# Substitutions in an antibody Fv directed at a DjlA domain protein

The target was a co-chaperone DjlA N-terminal domain-containing protein, possibly a single domain of it: MQLSATDALVHVMVMAAVSDKDVTDREMDRFAALISRWPVFENFDIGRLPEVASSCVETVNKAGLDALLDQIAQTLEPRLQETAYAIAVEIATVDLTLNQEELRMLEMIRDAFSIDRLTTAAIETSARIRHRRL

The starting Fv comprised heavy and light variable domains: VH: QVQLVQSGAEMKKPGASVKVSCKASGYISPRNYIHWVRQAPGQGLEWMGWINPEKGYTNYAQKFQDWVTMTRDTSINTAYMELRLRSDDTAVYYCARLMEDGYYSAFEDWGQGTLVTVSS VL: DIQMTQSPSFLSASVGDRVTITCRASQGIGKNLAWYQQKPGKAPKLLIYAASSLLRGVPSRFGGSGSGTEFTLTISSLQPEDFATYYCQQNNDTPYTFGPGTKVEIK

Structure prediction before any mutation:
């Protein structure tokens, strides 16, 4: 309930990456890289990333994904929900193929958020295009 | 341009509740939230919270958390703000909407305002 | 909560004057700042969003600048219809907060 907009975005990022109960060092490095590049995080203190990521995992373990998504949906206005979805897709598409858990996660986010269907499709398509291999 | 039309002025006593309506005329995206902002006489503007008209999710400023309830009826494009009144709640209450497609949020559409007067 | 302040609280000016109003945020808000004009008995009217972007239909004599914690609204040549109260507002994080206002009156 008391998440900042940027903490809510970090929570989406973490939940999109974590299929079990742990965050790996590789995943933390990827989170830090995304945070450093994306303008929405320009005021986020990177030193807080481990704390916020741990809080996210704890919330998922104690209250579940649906409860966390409802909390995030109550925190973010629509334009930031679009950014949140773009973050989730970016994290999920790093391996070039989506597994069933990742697909289910993206579907849950779409269902919880108020994002136009054409916008979610455009985000997904852009990520596929940008991550193509030669 | 969307027009937001609010219900008329109200006079109430402390301890009563008021329910102000805000009806959108014309098409609005169900994903564009309705915000409520108030202004006490001779004072500045104070954001109270928002409601997601599609999902019914709310975000209230902490000051109002235990006093306000925001609801909506999507079938008639109407949002409601109900406030349990205290003696210092005399104000004009506005509904407002953010810009539809900007990089940044700003309140482009405003209702005409509803004066709520609380008198003992 | 992000506190917003404005300077000056009150300003007396003549038609044709250049007017500058300053807004400060208690923490960095990037360019997440809007400016509104309000006349008595009327709802606020959006002038500037994203610190410096002029809303379509707003006269070009209005300009905005700044980022981070300090922002300005400038009216390059004050017109009779510009006598009003001006508010800044941050939209970086909830609760969204407004400055206390700057009243511009005729000299």

The site centred on target residues Asp70 to Arg79, where a loop bearing Leu76 and Glu77 joins helical segments. It also included Asp111 to Ser114, the loop residues Glu42 and Asn43, and the amino terminus.

Numbering is sequential along each chain; antibody residues are marked heavy or light, and unmarked residues belong to the target. All structures and outcomes were predicted by a model and, though plausible, remain untested by experiment. Each mutant was built from, and compared with, the best design so far, termed the reference.

## Heavy tyrosine 33 to tryptophan and asparagine 59 to histidine

Heavy Tyr33, in CDR-H1, lay against Glu77 and Pro78 and hydrogen-bonded to Gln81 and the Leu76 backbone. Heavy Asn59, in CDR-H2, bonded to the Gln74 backbone. The mutant ranked far worse. It could not be placed reliably, and either larger side chain may have crowded the site.

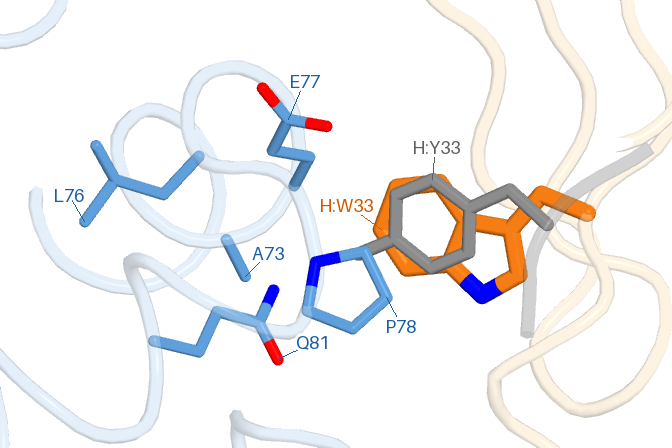
Heavy tyrosine 33 to tryptophan near Leu76, Glu77 and Pro78, with the old side chain gray, the new orange and target residues blue. The close-ups each come from a single predicted structure, whose polar contacts are dashed; a bond that most other predictions lack is treated as absent in the text.

## Heavy asparagine 59 to glutamate; light asparagine 92 to phenylalanine

Heavy Asn59 held the Gln74 backbone, while light Asn92, in CDR-L3, grazed Ala5 and Asn43. Replacing both ranked far worse and left the pose uncertain. Glutamate cannot donate a hydrogen bond as asparagine does, which offered one possible explanation.

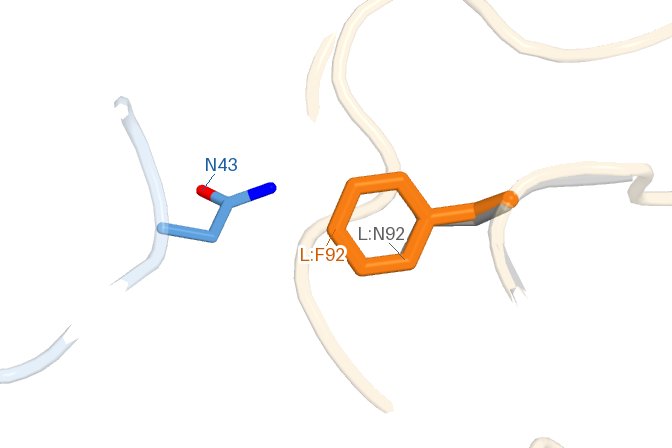
Light asparagine 92 to phenylalanine beside Asn43, overlaid on the reference pose.

## Heavy tyrosine 33 to valine

Valine alone replaced the ring that reached Leu76, Glu77, Pro78 and Gln81. This mutant ranked better and became the reference. Heavy Val33 touched only Pro78, and Glu77 gained a hydrogen bond from heavy His35 while losing one from heavy Ser105. A smaller hydrophobic residue probably let the target loop settle more comfortably.

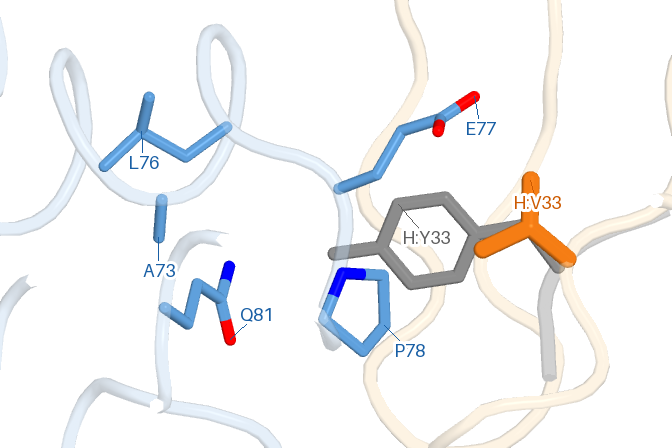
Heavy tyrosine 33 to valine near Leu76, Glu77, Pro78 and Gln81.

## Heavy tryptophan 50 to leucine; light lysine 31 to asparagine

Heavy Trp50, in CDR-H2, covered Gln74, Leu76 and Glu77, whereas light Lys31, in CDR-L1, scarcely reached Glu42. The pair ranked far worse, with no dependable pose. Loss of the broad indole surface was the likelier cause, although it was not tested separately.

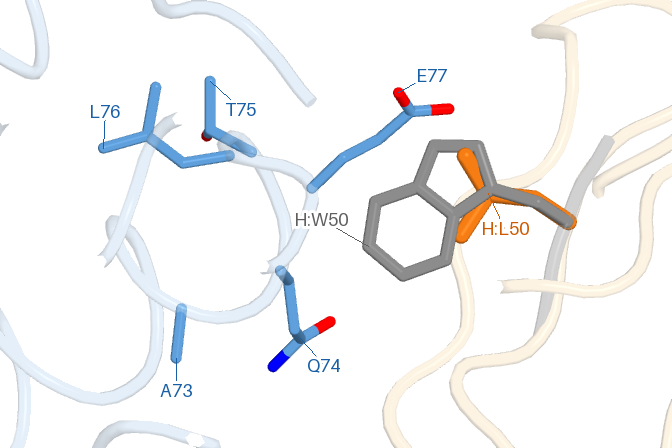
Heavy tryptophan 50 to leucine near Ala73 through Glu77, overlaid on the reference pose.

## Heavy glutamate 54 to lysine, serine 105 to aspartate and phenylalanine 107 to leucine; light glycine 30 to serine

Heavy Glu54 hydrogen-bonded to Ser114. In CDR-H3, heavy Ser105 brushed Glu77 and Arg79, and heavy Phe107 had no stable contact; light Gly30 skimmed Glu42 and Asn43. Together the substitutions ranked far worse. No clear pose emerged, perhaps because of the charge reversal beside Ser114 or repulsion between the new aspartate and Glu77.

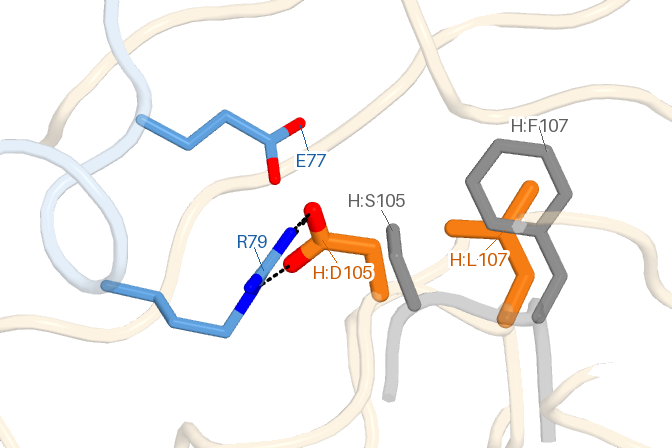
Heavy serine 105 to aspartate and phenylalanine 107 to leucine, with Glu77 and Arg79.

## Light glycine 30 to serine

Light Gly30, in slight contact with Glu42 and Asn43, was next changed alone. The mutant ranked about level with the reference and was not retained. Its new hydrogen bond to Glu42 apparently added little, as is common when water competes for the same groups.

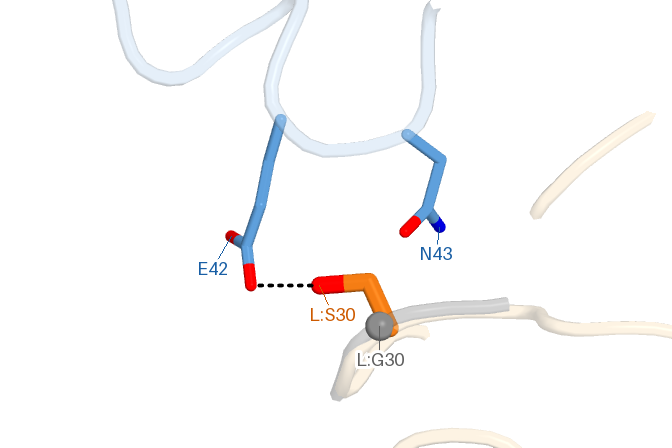
Light glycine 30 to serine beside Glu42 and Asn43.

## Heavy tyrosine 103 to aspartate; light asparagine 92 to tyrosine

In the reference, heavy Tyr103 grazed Arg79 and light Asn92 hydrogen-bonded to Asn43. The mutant ranked better, and both substitutions were carried forward. Light Tyr92 rested against Asn43, heavy Tyr57 gained packing with Asp70, and heavy Ser105 recovered its bond to Glu77. Heavy Asp103 still only grazed Arg79. Either the added packing or a negative charge near that arginine could have helped.

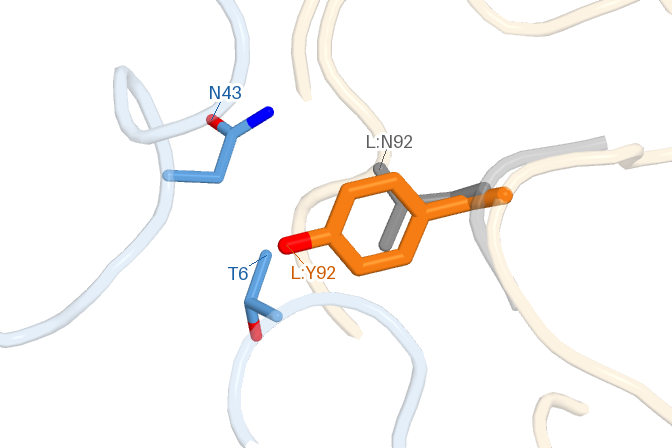
Light asparagine 92 to tyrosine near Thr6 and Asn43.

## Heavy tyrosine 57 to leucine and asparagine 59 to glutamate

Heavy Tyr57, in CDR-H2, lay along Asp70, Ala73 and Gln74, hydrogen-bonding to Asp70 and the Ala112 backbone; heavy Asn59 engaged the Gln74 backbone. This combination ranked far worse, and its placement was unreliable. Neither replacement could donate those hydrogen bonds, which probably mattered.

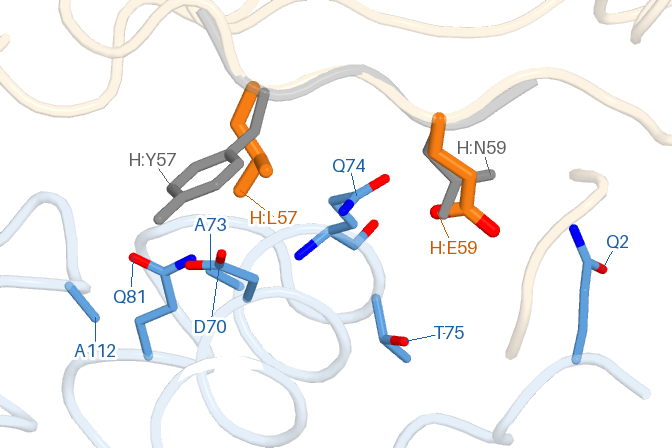
Heavy tyrosine 57 to leucine and asparagine 59 to glutamate near Asp70, Gln74 and Ala112, overlaid on the reference pose.

## Heavy asparagine 52 to glycine

Heavy Asn52, in CDR-H2, hydrogen-bonded to Ser114. With glycine there, the design ranked worse. The bond disappeared, and heavy Arg31 and heavy Lys55 also lost their packing against Ser114, though heavy Pro53 now met Pro78. The asparagine may have organised this corner of the interface.

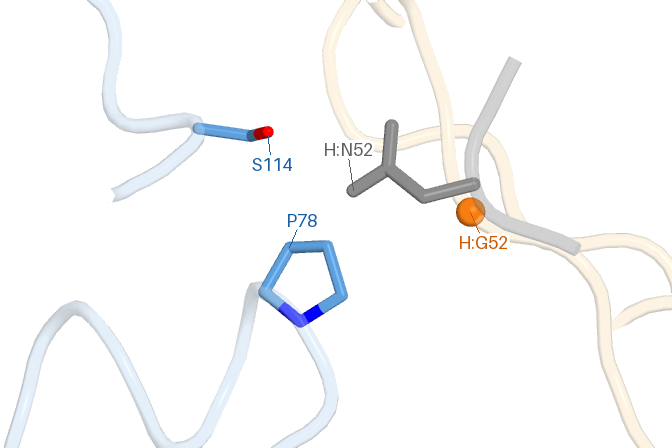
Heavy asparagine 52 to glycine near Pro78 and Ser114.

## Heavy tyrosine 57 to lysine and leucine 98 to tyrosine

Heavy Tyr57 spanned the Asp70 helix and Ala112, while heavy Leu98, in CDR-H3, hardly met Glu77. The mutant ranked worse. Heavy Lys57 formed a salt bridge with Asp70 and kept contact with Ala73 and Gln74, but lost Ala112. Heavy Tyr98 packed against and bonded to Glu77, while heavy Ser105 lost its bond there. The new interactions seemingly did not repay those given up.

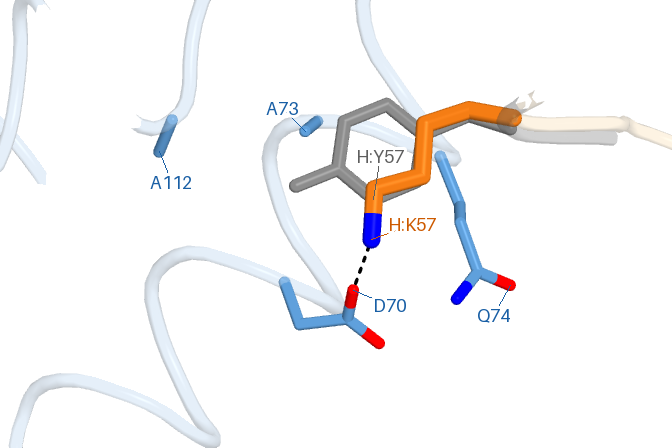
Heavy tyrosine 57 to lysine near Asp70, Ala73, Gln74 and Ala112.

## Heavy valine 33 to leucine; light glycine 30 to serine

Heavy Val33 rested on Pro78, and light Gly30 skimmed Glu42 and Asn43. Ranking better, this mutant became the reference. Heavy Leu33 reached both Glu77 and Pro78, light Ser30 hydrogen-bonded to Glu42 and Asn43, and light Tyr92 added a bond to Asn43. Because the serine alone had been neutral earlier, leucine's reach without aromatic bulk was a plausible cause, though the serine may have worked better beside light Tyr92.

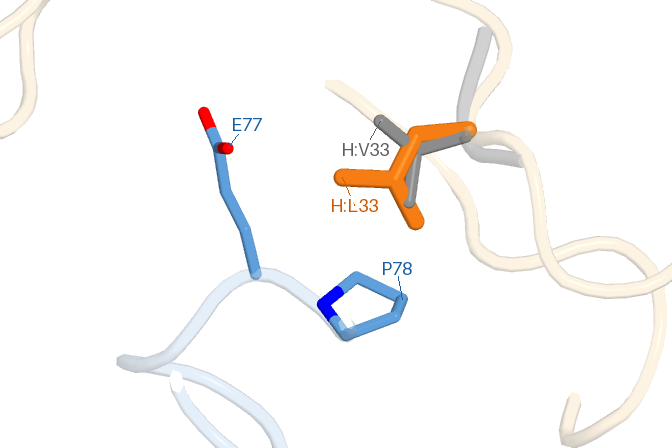
Heavy valine 33 to leucine beside Glu77 and Pro78.

## Light glycine 28 to aspartate, tyrosine 92 to leucine, threonine 94 to valine and tyrosine 96 to phenylalanine

Light Tyr92 and light Tyr96 packed and hydrogen-bonded with Asn43 and Glu77, respectively. Light Gly28 brushed Asn43, and light Thr94 brushed Gln2. The result ranked far worse. Light Asp28 made a backbone bond to Asn43, but light Leu92 had no lasting contact, light Ser30 lost its Asn43 bond, and light Phe96 only grazed Glu77. The disruption around Asn43 probably contributed.

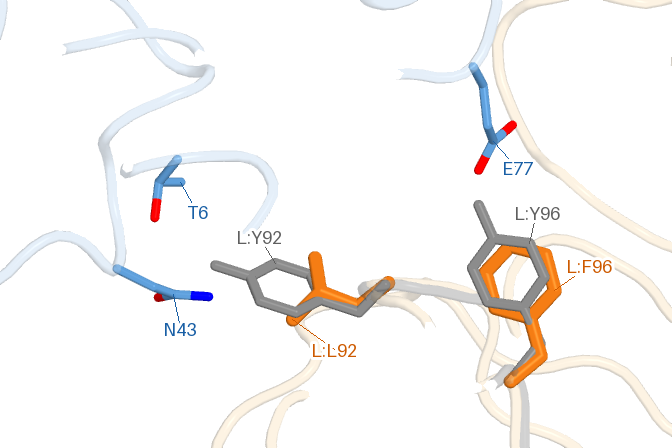
Light tyrosine 92 to leucine and tyrosine 96 to phenylalanine, with Thr6, Asn43 and Glu77.

## Heavy glycine 102 to proline, tyrosine 104 to glutamate and phenylalanine 107 to leucine; light tyrosine 96 to tryptophan

Heavy Gly102 and heavy Tyr104 lightly touched Arg79, heavy Phe107 had no stable contact, and light Tyr96 packed and bonded with Glu77. The mutant ranked better, so all four substitutions were kept. Contacts did not explain this: those of the three heavy positions were unchanged, light Trp96 merely grazed Glu77, and heavy Trp50 shifted from Gln74 to Glu77. A stiffer CDR-H3 or more negative charge near Arg79 may have contributed.

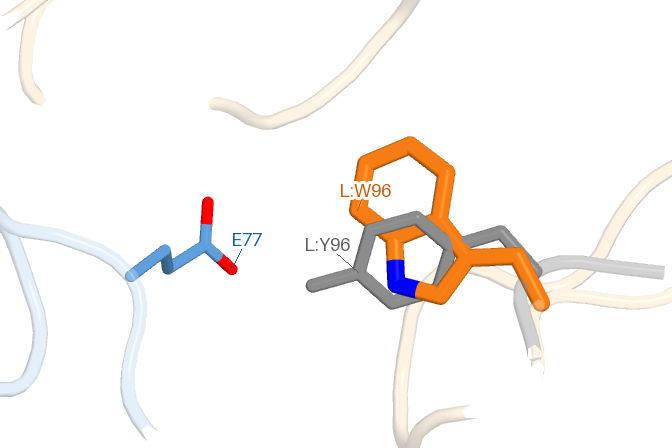
Light tyrosine 96 to tryptophan beside Glu77.

## Heavy lysine 55 to phenylalanine and asparagine 59 to valine

Heavy Lys55 leaned on Ser114 and hydrogen-bonded to the Asp111 backbone, as heavy Asn59 did to that of Gln74. These hydrophobic replacements ranked far worse. The pose was unresolved, plausibly because neither side chain could bond to the target backbone.

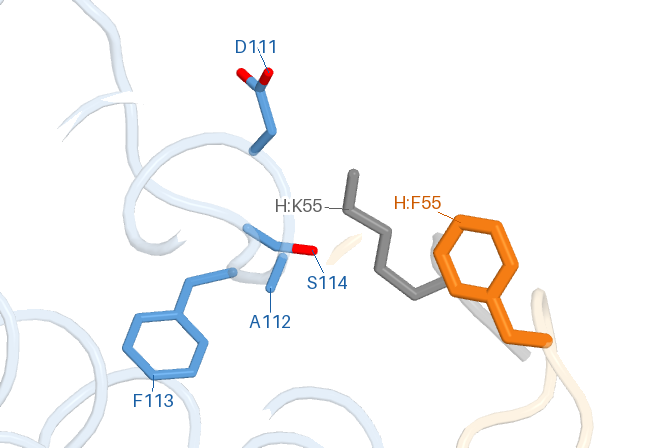
Heavy lysine 55 to phenylalanine near Asp111 through Ser114.

## Light isoleucine 29 to glutamine and threonine 94 to tyrosine

Light Ile29 and light Thr94 made marginal contact with Asn43 and Gln2, respectively. The mutant ranked far worse. Light Gln29 had no stable contact and light Tyr94 grazed Thr75 and Glu77, while the bond from light Ser30 to Glu42 and the packing of heavy Lys55 on Ser114 vanished. The substitutions may have distorted the light-chain loops and shifted the interface.

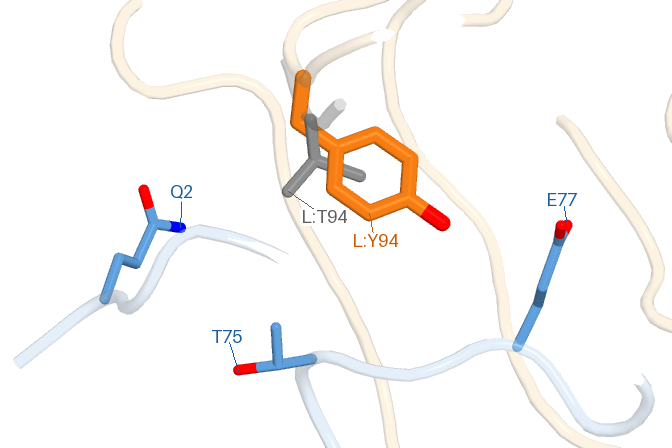
Light threonine 94 to tyrosine near Gln2, Thr75 and Glu77.

## The final design and the preferences of the site

The best design, the mutant that introduced heavy Pro102, ranked far better than the start and had a confidently predicted interface: VH: QVQLVQSGAEMKKPGASVKVSCKASGYISPRNLIHWVRQAPGQGLEWMGWINPEKGYTNYAQKFQDWVTMTRDTSINTAYMELRLRSDDTAVYYCARLMEDPDESALEDWGQGTLVTVSS VL: DIQMTQSPSFLSASVGDRVTITCRASQGISKNLAWYQQKPGKAPKLLIYAASSLLRGVPSRFGGSGSGTEFTLTISSLQPEDFATYYCQQNYDTPWTFGPGTKVEIK

Its new residues were Leu33, Pro102, Asp103, Glu104 and Leu107 in the heavy chain, and Ser30, Tyr92 and Trp96 in the light.

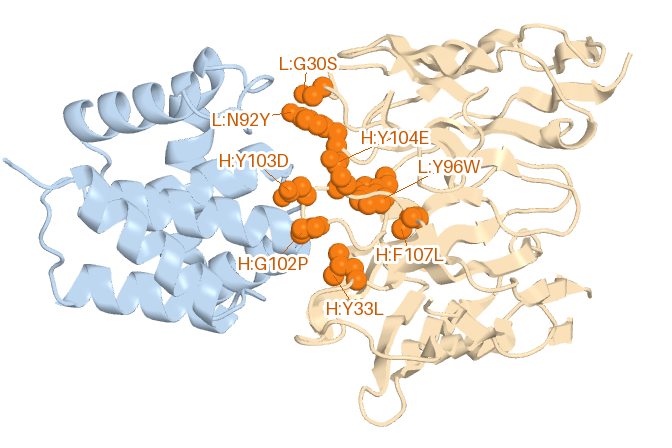
The final complex, with the target pale blue, the antibody pale orange and side chains differing from the start as orange spheres.

The predictions favored an aliphatic residue of moderate size at heavy position 33, against Glu77 and Pro78. They also favored an intact CDR-H2: aromatic heavy Trp50 and heavy Tyr57 along Asp70 to Glu77, the donors heavy Lys55 and heavy Asn59 facing the target backbone, and polar heavy Asn52 and heavy Glu54 near Ser114. Among these CDR-H2 residues, only heavy Asn52 was tested alone. Light Ser30 and light Tyr92 supplied hydroxyl groups to the Glu42–Asn43 loop, and light Asp93, never varied, held Ser4 and Ala5. Acidic residues at heavy positions 103 and 104, near Arg79, accompanied gains.

The predictions disfavored every mutant that replaced heavy Asn59. Subject to the same caution about combined substitutions, they also argued against removing the CDR-H2 rings or light Tyr92, and against an acid in place of heavy Ser105, beside Glu77.